Student: What is the target, and where does the binder sit? Here are the sequences.

Target: MELLPAPRTFAYRIDDHDRITFFNEDWLEFARENDGAHLTPSNVWSRPIWKFISDPETRHLYRLILSRVRSGKTITVHMRCDSPTARRVVELQIAPLPDGSIAFDSRITHEEARAYVALLDARCERSPDVVSVCSWCKKVYVPGEGWFEVEEAIERLHLPDNAPPPQVANMVCYECYRGVIDRLSG

Starting binder: MSRRERIRAYARFLVDRFKEESPGSDVSIDDLVNDFGDIVYDYISEYVELTEDDVRYIRRVVREFLEE

Predicted structure:
Amino acid sequence: MELLPAPRTFAYRIDDHDRITFFNEDWLEFARENDGAHLTPSNVWSRPIWKFISDPETRHLYRLILSRVRSGKTITVHMRCDSPTARRVVELQIAPLPDGSIAFDSRITHEEARAYVALLDARCERSPDVVSVCSWCKKVYVPGEGWFEVEEAIERLHLPDNAPPPQVANMVCYECYRGVIDRLSG
Amino acid sequence: MSRRERIRAYARFLVDRFKEESPGSDVSIDDLVNDFGDIVYDYISEYVELTEDDVRYIRRVVREFLEE
């Protein structure tokens, strides 16, 4: 009989060449639960973290974060890690380890159920259209109007319920970009 | 596409999106040039090695688009 579950901490580490060298069990379970089934140890082990971050803005932020962490700082940021049925806030802590590696430790600090959102479901077939989603706050860009929570963005973009959702392009809204930059200034 | 054409295209994309998402922003032009200039640099440098002249060009182009 197991004890009551401890709070989940999703952990991984990279070495001094940015290669992934550690995952804890909670990370693997979380990946499986959230359509990251291709994120198996064999697919991820010893690969550069940069293979898993495709958009230029997120890559830029992580380069800045890693540079600061390698100078000896621990950086804590908050971000959204939504699923099609849940809003999630994650606290991510990034810290240097004595051997020159870096530890990434995250935990869900808030989780709220919501009505199913096909736009965020990786299993859905996609139309040729593209919408932009902030990789940090998970808001969706509405041209000419700004960034909105996904439910409101769907209304403003007039996305039909009975058609495949658009493709998702990740980027970083300027508010989140500045929030991270400001965190690095300490 | 030449490296300078790529610089202009990506700088245009970032600046136009910023202007749409943050109309009336009071963030200084210098801060925006630094922020977007660094992003463009990192993106383009994945494909080609950039010279000091290219870095100055990036920042000049970003400022040009911000001031339009």
């Amino acid at each position: 009989m197991e004890l009551l579950p401890a709070p989940r901490t999703f952990a991984y580490r990279i070495d001094d060449h940015d290669r992934i060298t550690f995952f804890n069990e909670d990370w693997l379970e979380f990946a499986r639960e959230n359509d990251g089934a291709h994120l198996t140890p064999s697919n991820v082990w010893s690969r550069p973290i940069w293979k898993f971050i495709s958009d230029p803005e997120t890559r830029h932020l992580y380069r800045l974060i890693l540079s600061r962490v390698r100078s000896g700082k621990t950086i804590t940021v908050h971000m959204r890690c939504d699923s099609p049925t849940a809003r999630r806030v994650v606290e991510l802590q990034i810290a240097p380890l004595p051997d020159g590696s870096i530890a990434f430790d995250s935990r869900i600090t808030h989780e709220e159920a919501r009505a199913y959102v096909a736009l965020l479901d990786a299993r859905c077939e996609r139309s040729p259209d593209v919408v932009s989603v902030c990789s940090w706050c998970k808001k969706v860009y509405v041209p000419g109007e700004g960034w909105f929570e996904v439910e409101e963005a769907i209304e403003r973009l007039h996305l039909p319920d009975n058609a495949p959702p658009p493709q998702v392009a990740n980027m970083v809204c300027y508010e989140c970009y500045r929030g991270v930059i400001d965190r690095l200034s300490g | 596409m030449s490296r300078r054409e790529r610089i202009r295209a990506y700088a245009r994309f970032l600046v136009d999106r910023f202007k749409e998402e943050s109309p009336g922003s009071d963030v200084s032009i210098d801060d925006l040039v630094n922020d977007f200039g660094d992003i463009v640099y990192d993106y383009i440098s994945e494909y080609v090695e950039l010279t000091e002249d290219d870095v100055r060009y990036i920042r000049r182009v970003v400022r040009e688009f911000l001031e339009e």

Tutor: It is a PAS fold-4 domain-containing protein from Chloroflexota, possibly just one domain of it. The site includes target P56, E57, R59, H60, R63, Y174, Y177 and R178 in helices, and S132, Y141, W147 and M171 in strands. The binder, 68 residues long, meets it mainly with its first two helices. All structures and outcomes here are computed, and none has been measured.

Student: The starting design is our baseline. What about F18Y, E21L and E46L? Binder F18 rests on target Y174, E21 hydrogen-bonds to target W147 and the Y174 backbone, and E46 forms salt bridges with target R59 and R63.

Tutor: The variant ranks far worse and has no reliable pose. Leucine cannot make either glutamate's polar bonds, which may matter, but the three changes cannot be separated.

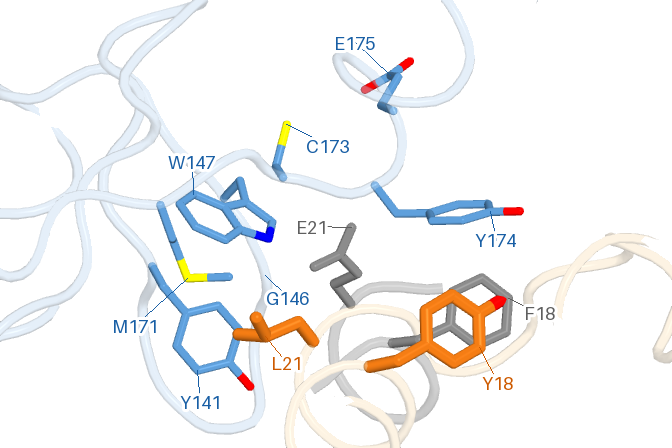
Binder changes E21L and F18Y near target W147 and Y174, with old side chains gray, new ones orange and target residues blue. In every panel, a dashed line is a polar contact in that particular model; the text follows the consensus of the predictions, so the two can differ.

Student: And E21V alone, replacing that same first-helix glutamate?

Tutor: It ranks worse. Valine lies against target Y141 and W147 without the hydrogen bonds, and binder R17 loses its bond to the target V172 backbone. Nonpolar contact alone seems insufficient here.

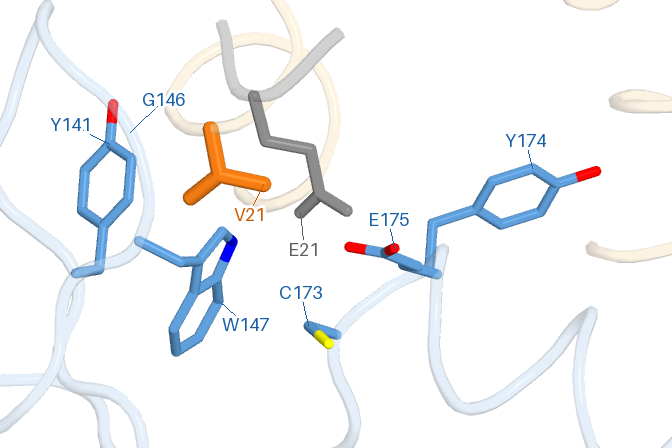
Binder change E21V near target Y141, W147 and Y174.

Student: Next are D31Q and D38A in the second helix. Binder D31 has no lasting contact, and D38 only grazes target H60.

Tutor: The calculation favors the pair, which enters the baseline. Q31 brushes target Y174 and R178, and A38 still grazes H60. Such faint contacts don't explain the gain, though removing two negative charges from an acidic helix might help.

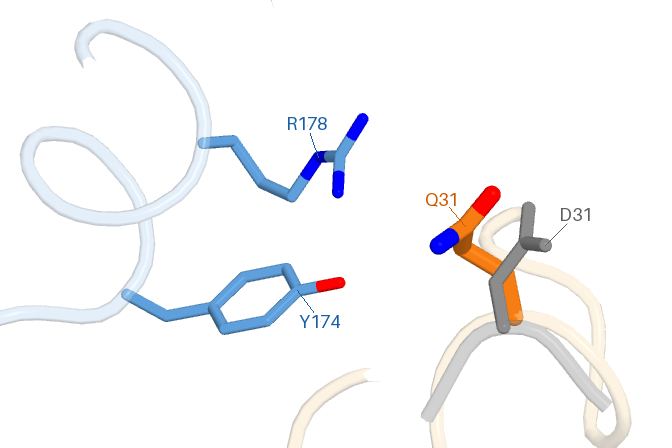
Binder change D31Q near target Y174 and R178.

Student: How about E21K, D35G and A38M? Binder E21 bonds to target W147 and Y174, and A38 skims target H60. D35 hydrogen-bonds to target Y174, touches Y177 and pairs with R178.

Tutor: These are strongly disfavored, with no dependable placement. Glycine removes the side chain at 35 and tends to loosen helices, while lysine reverses the charge at 21. Either could contribute.

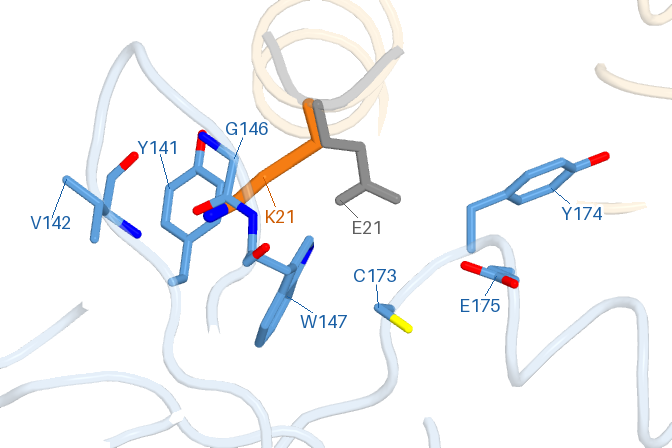
Binder change E21K, overlaid on the earlier pose, near target Y141, W147 and Y174.

Student: Then E20R, Q31S and D42G? Binder E20 hydrogen-bonds to target Y141 and the G144 backbone, Q31 brushes target Y174 and R178, and D42 hydrogen-bonds to target H60.

Tutor: That combination ranks far worse, and its position on the target is uncertain. Glycine gives up the side-chain bond to H60, and arginine may fit poorly at 20, but neither is tested alone.

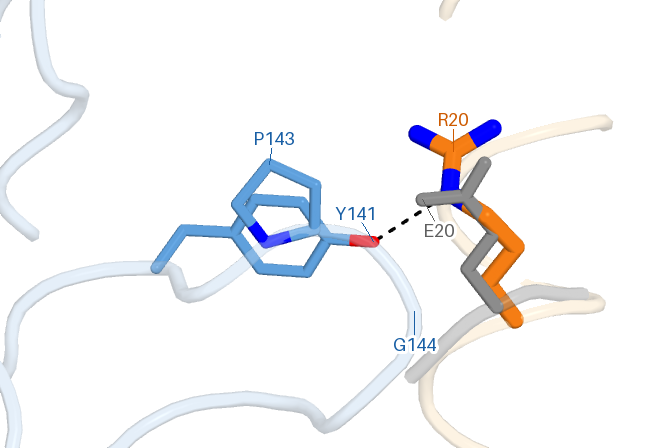
Binder change E20R near target Y141, P143 and G144.

Student: What happens with L14A, F18W and E21F? Binder L14 touches target E57, F18 rests on target Y174, and E21 keeps its bonds to target W147 and Y174.

Tutor: The design ranks far below the baseline. A14 loses contact, W18 stays on Y174, and F21 spreads over target S132, Y141, W147 and M171, bonding to W147 through its backbone. Binder R17 and E20 lose their bonds to target V172 and Y141, though E20 gains a backbone bond to Y141. The larger rings may disturb the surrounding polar fit.

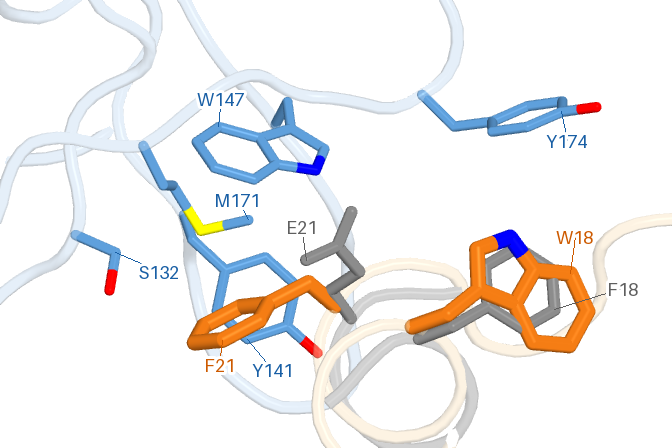
Binder changes E21F and F18W, with the old binder overlaid on the new pose, near target Y141, W147 and Y174.

Student: Consider L14F, E20N and L32F. Binder L14 meets target E57, E20 bonds to target Y141 and G144, and L32 lies against target Y174.

Tutor: The calculation heavily disfavors them and settles on no clear pose. The phenylalanines might crowd the interface or the binder's core, and asparagine has less reach than glutamate.

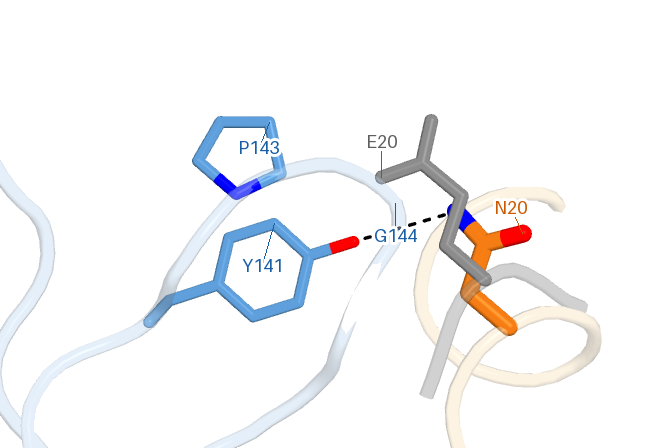
Binder change E20N near target Y141, P143 and G144.

Student: And V27I, I39F and D42Q? Binder V27, in a loop, grazes target Y174. I39 sits against target H60 and Y177, and D42 bonds to H60.

Tutor: This round ranks far worse, without a trustworthy complex. Every replacement is larger, so crowding is plausible, particularly around H60.

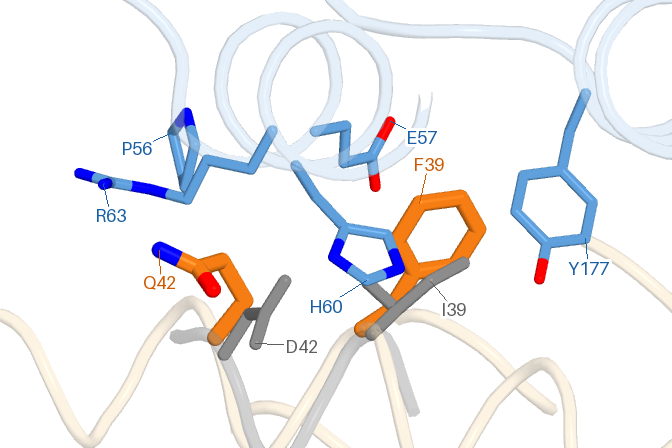
Binder changes I39F and D42Q near target H60 and Y177.

Student: What of R17G with E20K? Binder R17 forms a salt bridge with target E57, touches Y141 and M171, and bonds to the V172 backbone. E20 bonds to target Y141 and G144.

Tutor: They are strongly disfavored, and no convincing pose emerges. Glycine cannot supply the salt bridge and may weaken the helix, but the charge reversal at 20 could share responsibility.

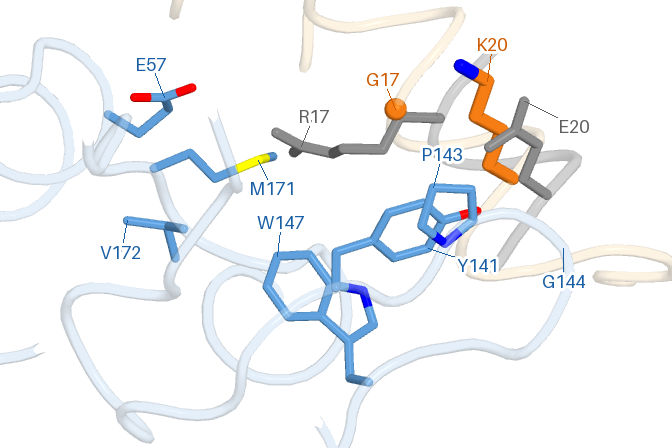
Binder changes E20K and R17G near target E57, Y141 and M171.

Student: Now E21Q by itself, where the binder's glutamate bonds to target W147 and the Y174 backbone?

Tutor: It ranks better and joins the baseline. Q21 hydrogen-bonds to target S132 and lies against Y141 and W147. Binder E20 gains packing and a backbone bond with Y141, and V27 settles on target Y174. Binder R17 loses its V172 bond, as it does with E21V, so that bond looks dispensable. Glutamine probably suits this aromatic patch because it keeps glutamate's reach and polarity without the cost of burying a charge.

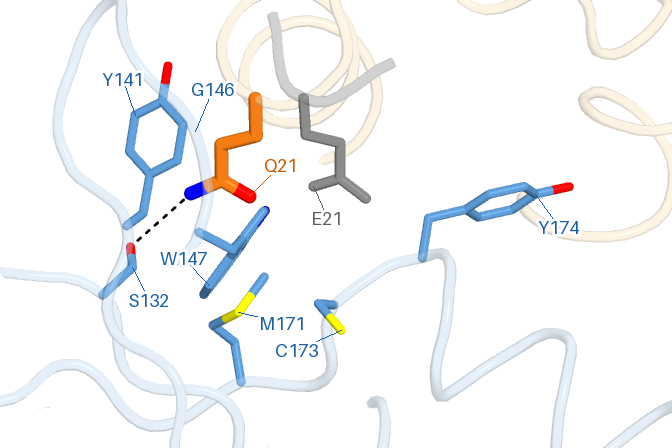
Binder change E21Q near target S132, Y141 and W147.

Student: How do Y10F, L14M and E20D fare? Binder Y10 rests on target P56, L14 now just skims target E57, and E20 leans on target Y141, bonding through its own backbone.

Tutor: They rank worse. F10 keeps P56, M14 packs against E57, and D20 keeps the backbone bond but loses the packing. Binder E46 also stops packing against target R63. These losses may outweigh small gains elsewhere.

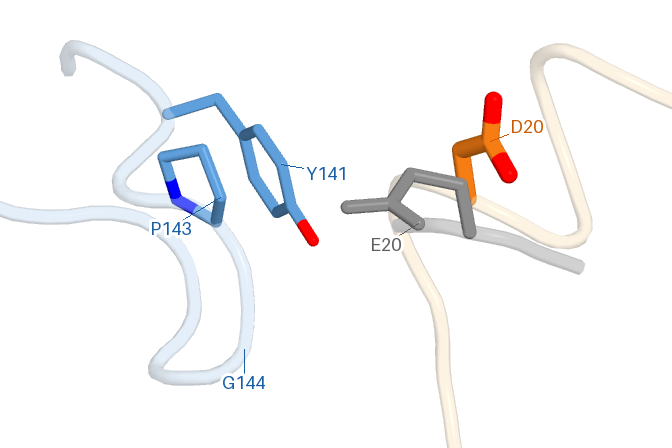
Binder change E20D near target Y141, P143 and G144.

Student: And Y10W, R17N and E20V? Binder Y10 touches target P56, R17 pairs with target E57 and touches M171, and E20 holds target Y141.

Tutor: The set is strongly disfavored. W10 stays on P56 and V20 meets target Y141 and G144, but N17 only brushes Y141 and M171. The salt bridge is gone, along with binder Q21's bond to target S132, and both are plausible contributors.

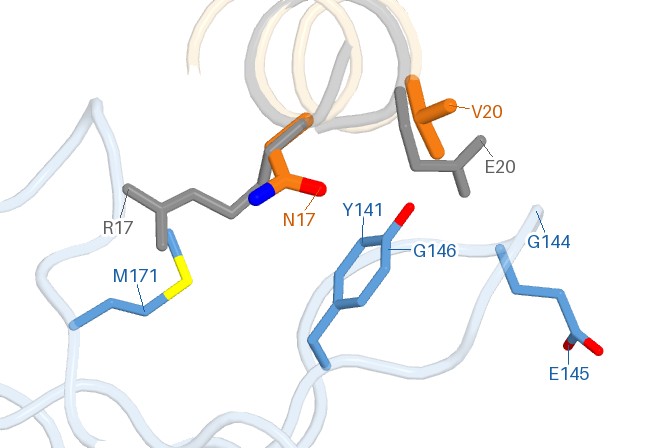
Binder changes E20V and R17N, with the old binder overlaid on the new pose, near target Y141, G144 and M171.

Student: What about R17Q alone, at the binder arginine that meets target E57 and M171?

Tutor: It ranks far worse. Q17 still touches M171 but makes no salt bridge, and binder Q21 switches its bond from target S132 to W147. This single change suggests that arginine's charge and reach matter greatly.

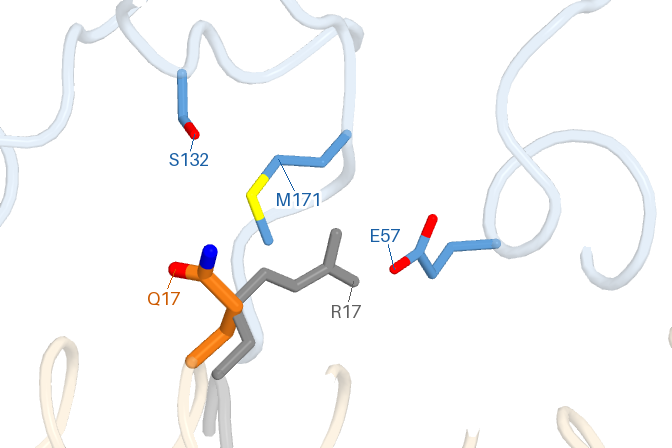
Binder change R17Q near target E57, S132 and M171.

Student: And R17P, replacing that same arginine?

Tutor: Proline is also heavily disfavored. It touches target Y141 and M171, and binder Y10 and L14 pick up contacts with target E57. Yet the salt bridge disappears, as do binder E20's bond to Y141 and Q21's to target S132. Proline may also distort the helix.

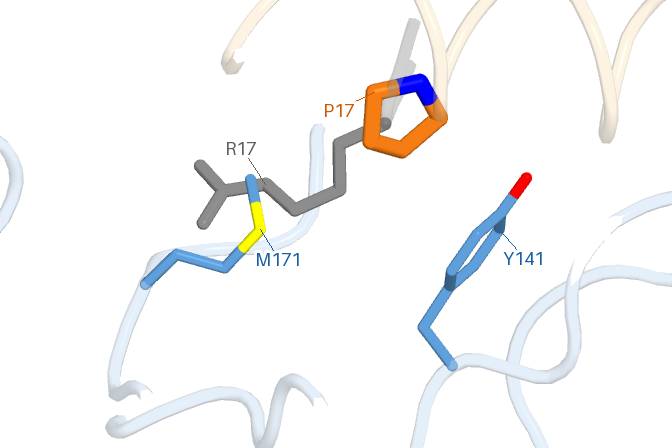
Binder change R17P, with the old binder overlaid on the new pose, near target Y141 and M171.

Student: Take S22N, D42S and V61S. Binder S22, in a loop, grazes target Y174, D42 bonds to and rests on target H60, and V61, in the third helix, has no lasting target contact.

Tutor: The calculation favors these, and all three enter the baseline. S42 keeps both interactions with H60, N22 still grazes Y174, and S61 stays off the target. Binder Q31 gains a hydrogen bond to Y174. A small neutral group seems enough for H60, though no single change can be credited.

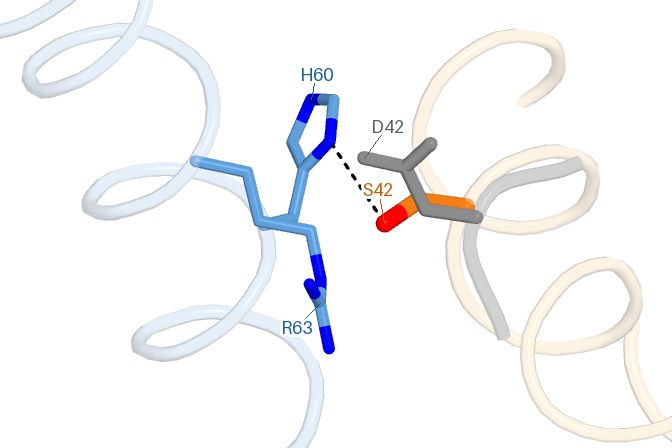
Binder change D42S near target H60 and R63.

Student: What does Q21D do? Binder Q21 bonds to target S132 and lies against Y141 and W147.

Tutor: It ranks far worse. D21 bonds to and touches W147 but loses S132 and Y141, and binder V27 and I39 slip off target Y174 and E57. Shorter and charged, aspartate probably has the drawback of glutamate without its reach.

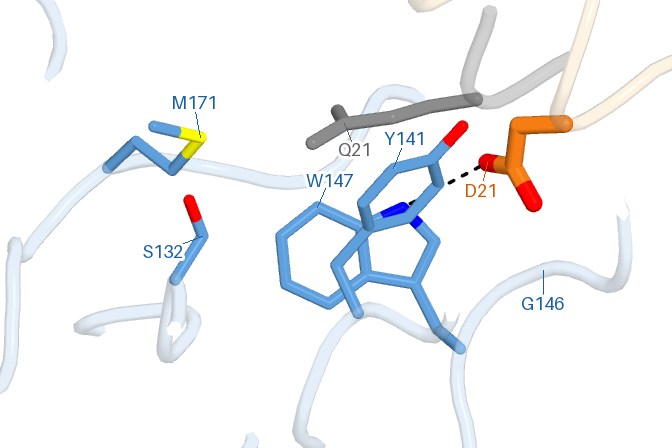
Binder change Q21D near target S132, Y141 and W147.

Student: And L14M, F18V and E46A? Binder L14 skims target E57, F18 rests on target Y174, and E46 pairs with target R59 and R63.

Tutor: The variant is strongly disfavored and has no reliable pose. Losing the ring at 18 or the charge at 46 could each be costly, but their effects are entangled.

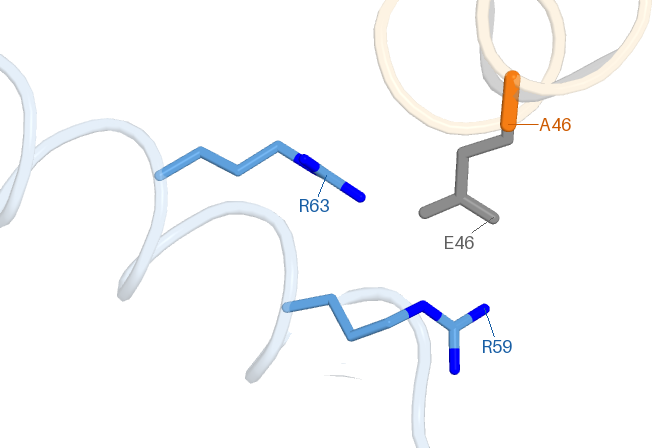
Binder change E46A, overlaid on the earlier pose, near target R59 and R63.

Student: Which design comes out best overall?

Tutor: The one carrying E21Q, S22N, D31Q, D38A, D42S and V61S. It ranks far better than the start, and its interface is predicted with confidence.

Final binder: MSRRERIRAYARFLVDRFKEQNPGSDVSIDQLVNDFGAIVYSYISEYVELTEDDVRYIRRSVREFLEE

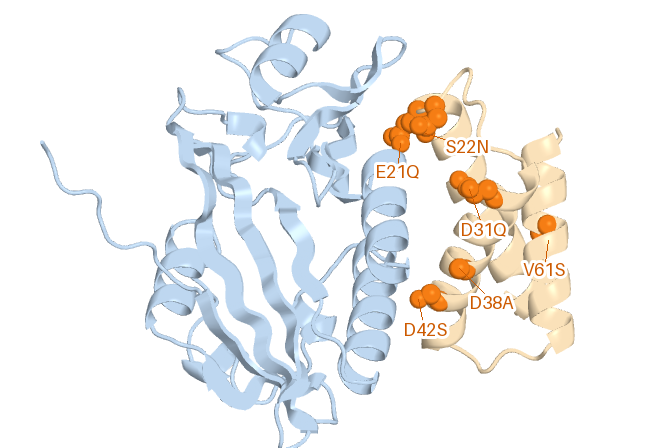
The final complex, with the target pale blue, the binder pale orange and side chains that differ from the start as orange spheres.

Student: So what does this target want from a binder?

Tutor: Most clearly, the predictions favor arginine at binder position 17, reaching target E57 and M171, and a long, neutral, polar glutamine at 21, meeting target S132, Y141 and W147.

The rest is less certain, coming from the modelled interface and grouped changes. Binder F18, V27, L32 and F36 give target Y174 nonpolar packing, while Q31 and D35 hydrogen-bond to it. Binder E20 leans on target Y141, I39 on H60 and Y177, and Y43 on P56, with a small polar S42 bonding to H60. The predictions favor designs that keep acids at binder 35 and 46, facing target R178, R59 and R63, and have neutral residues at 31, 38 and 42.

They disfavor replacing binder R17, putting valine or aspartate at 21 and, more tentatively, adding bulk or helix glycines at the interface.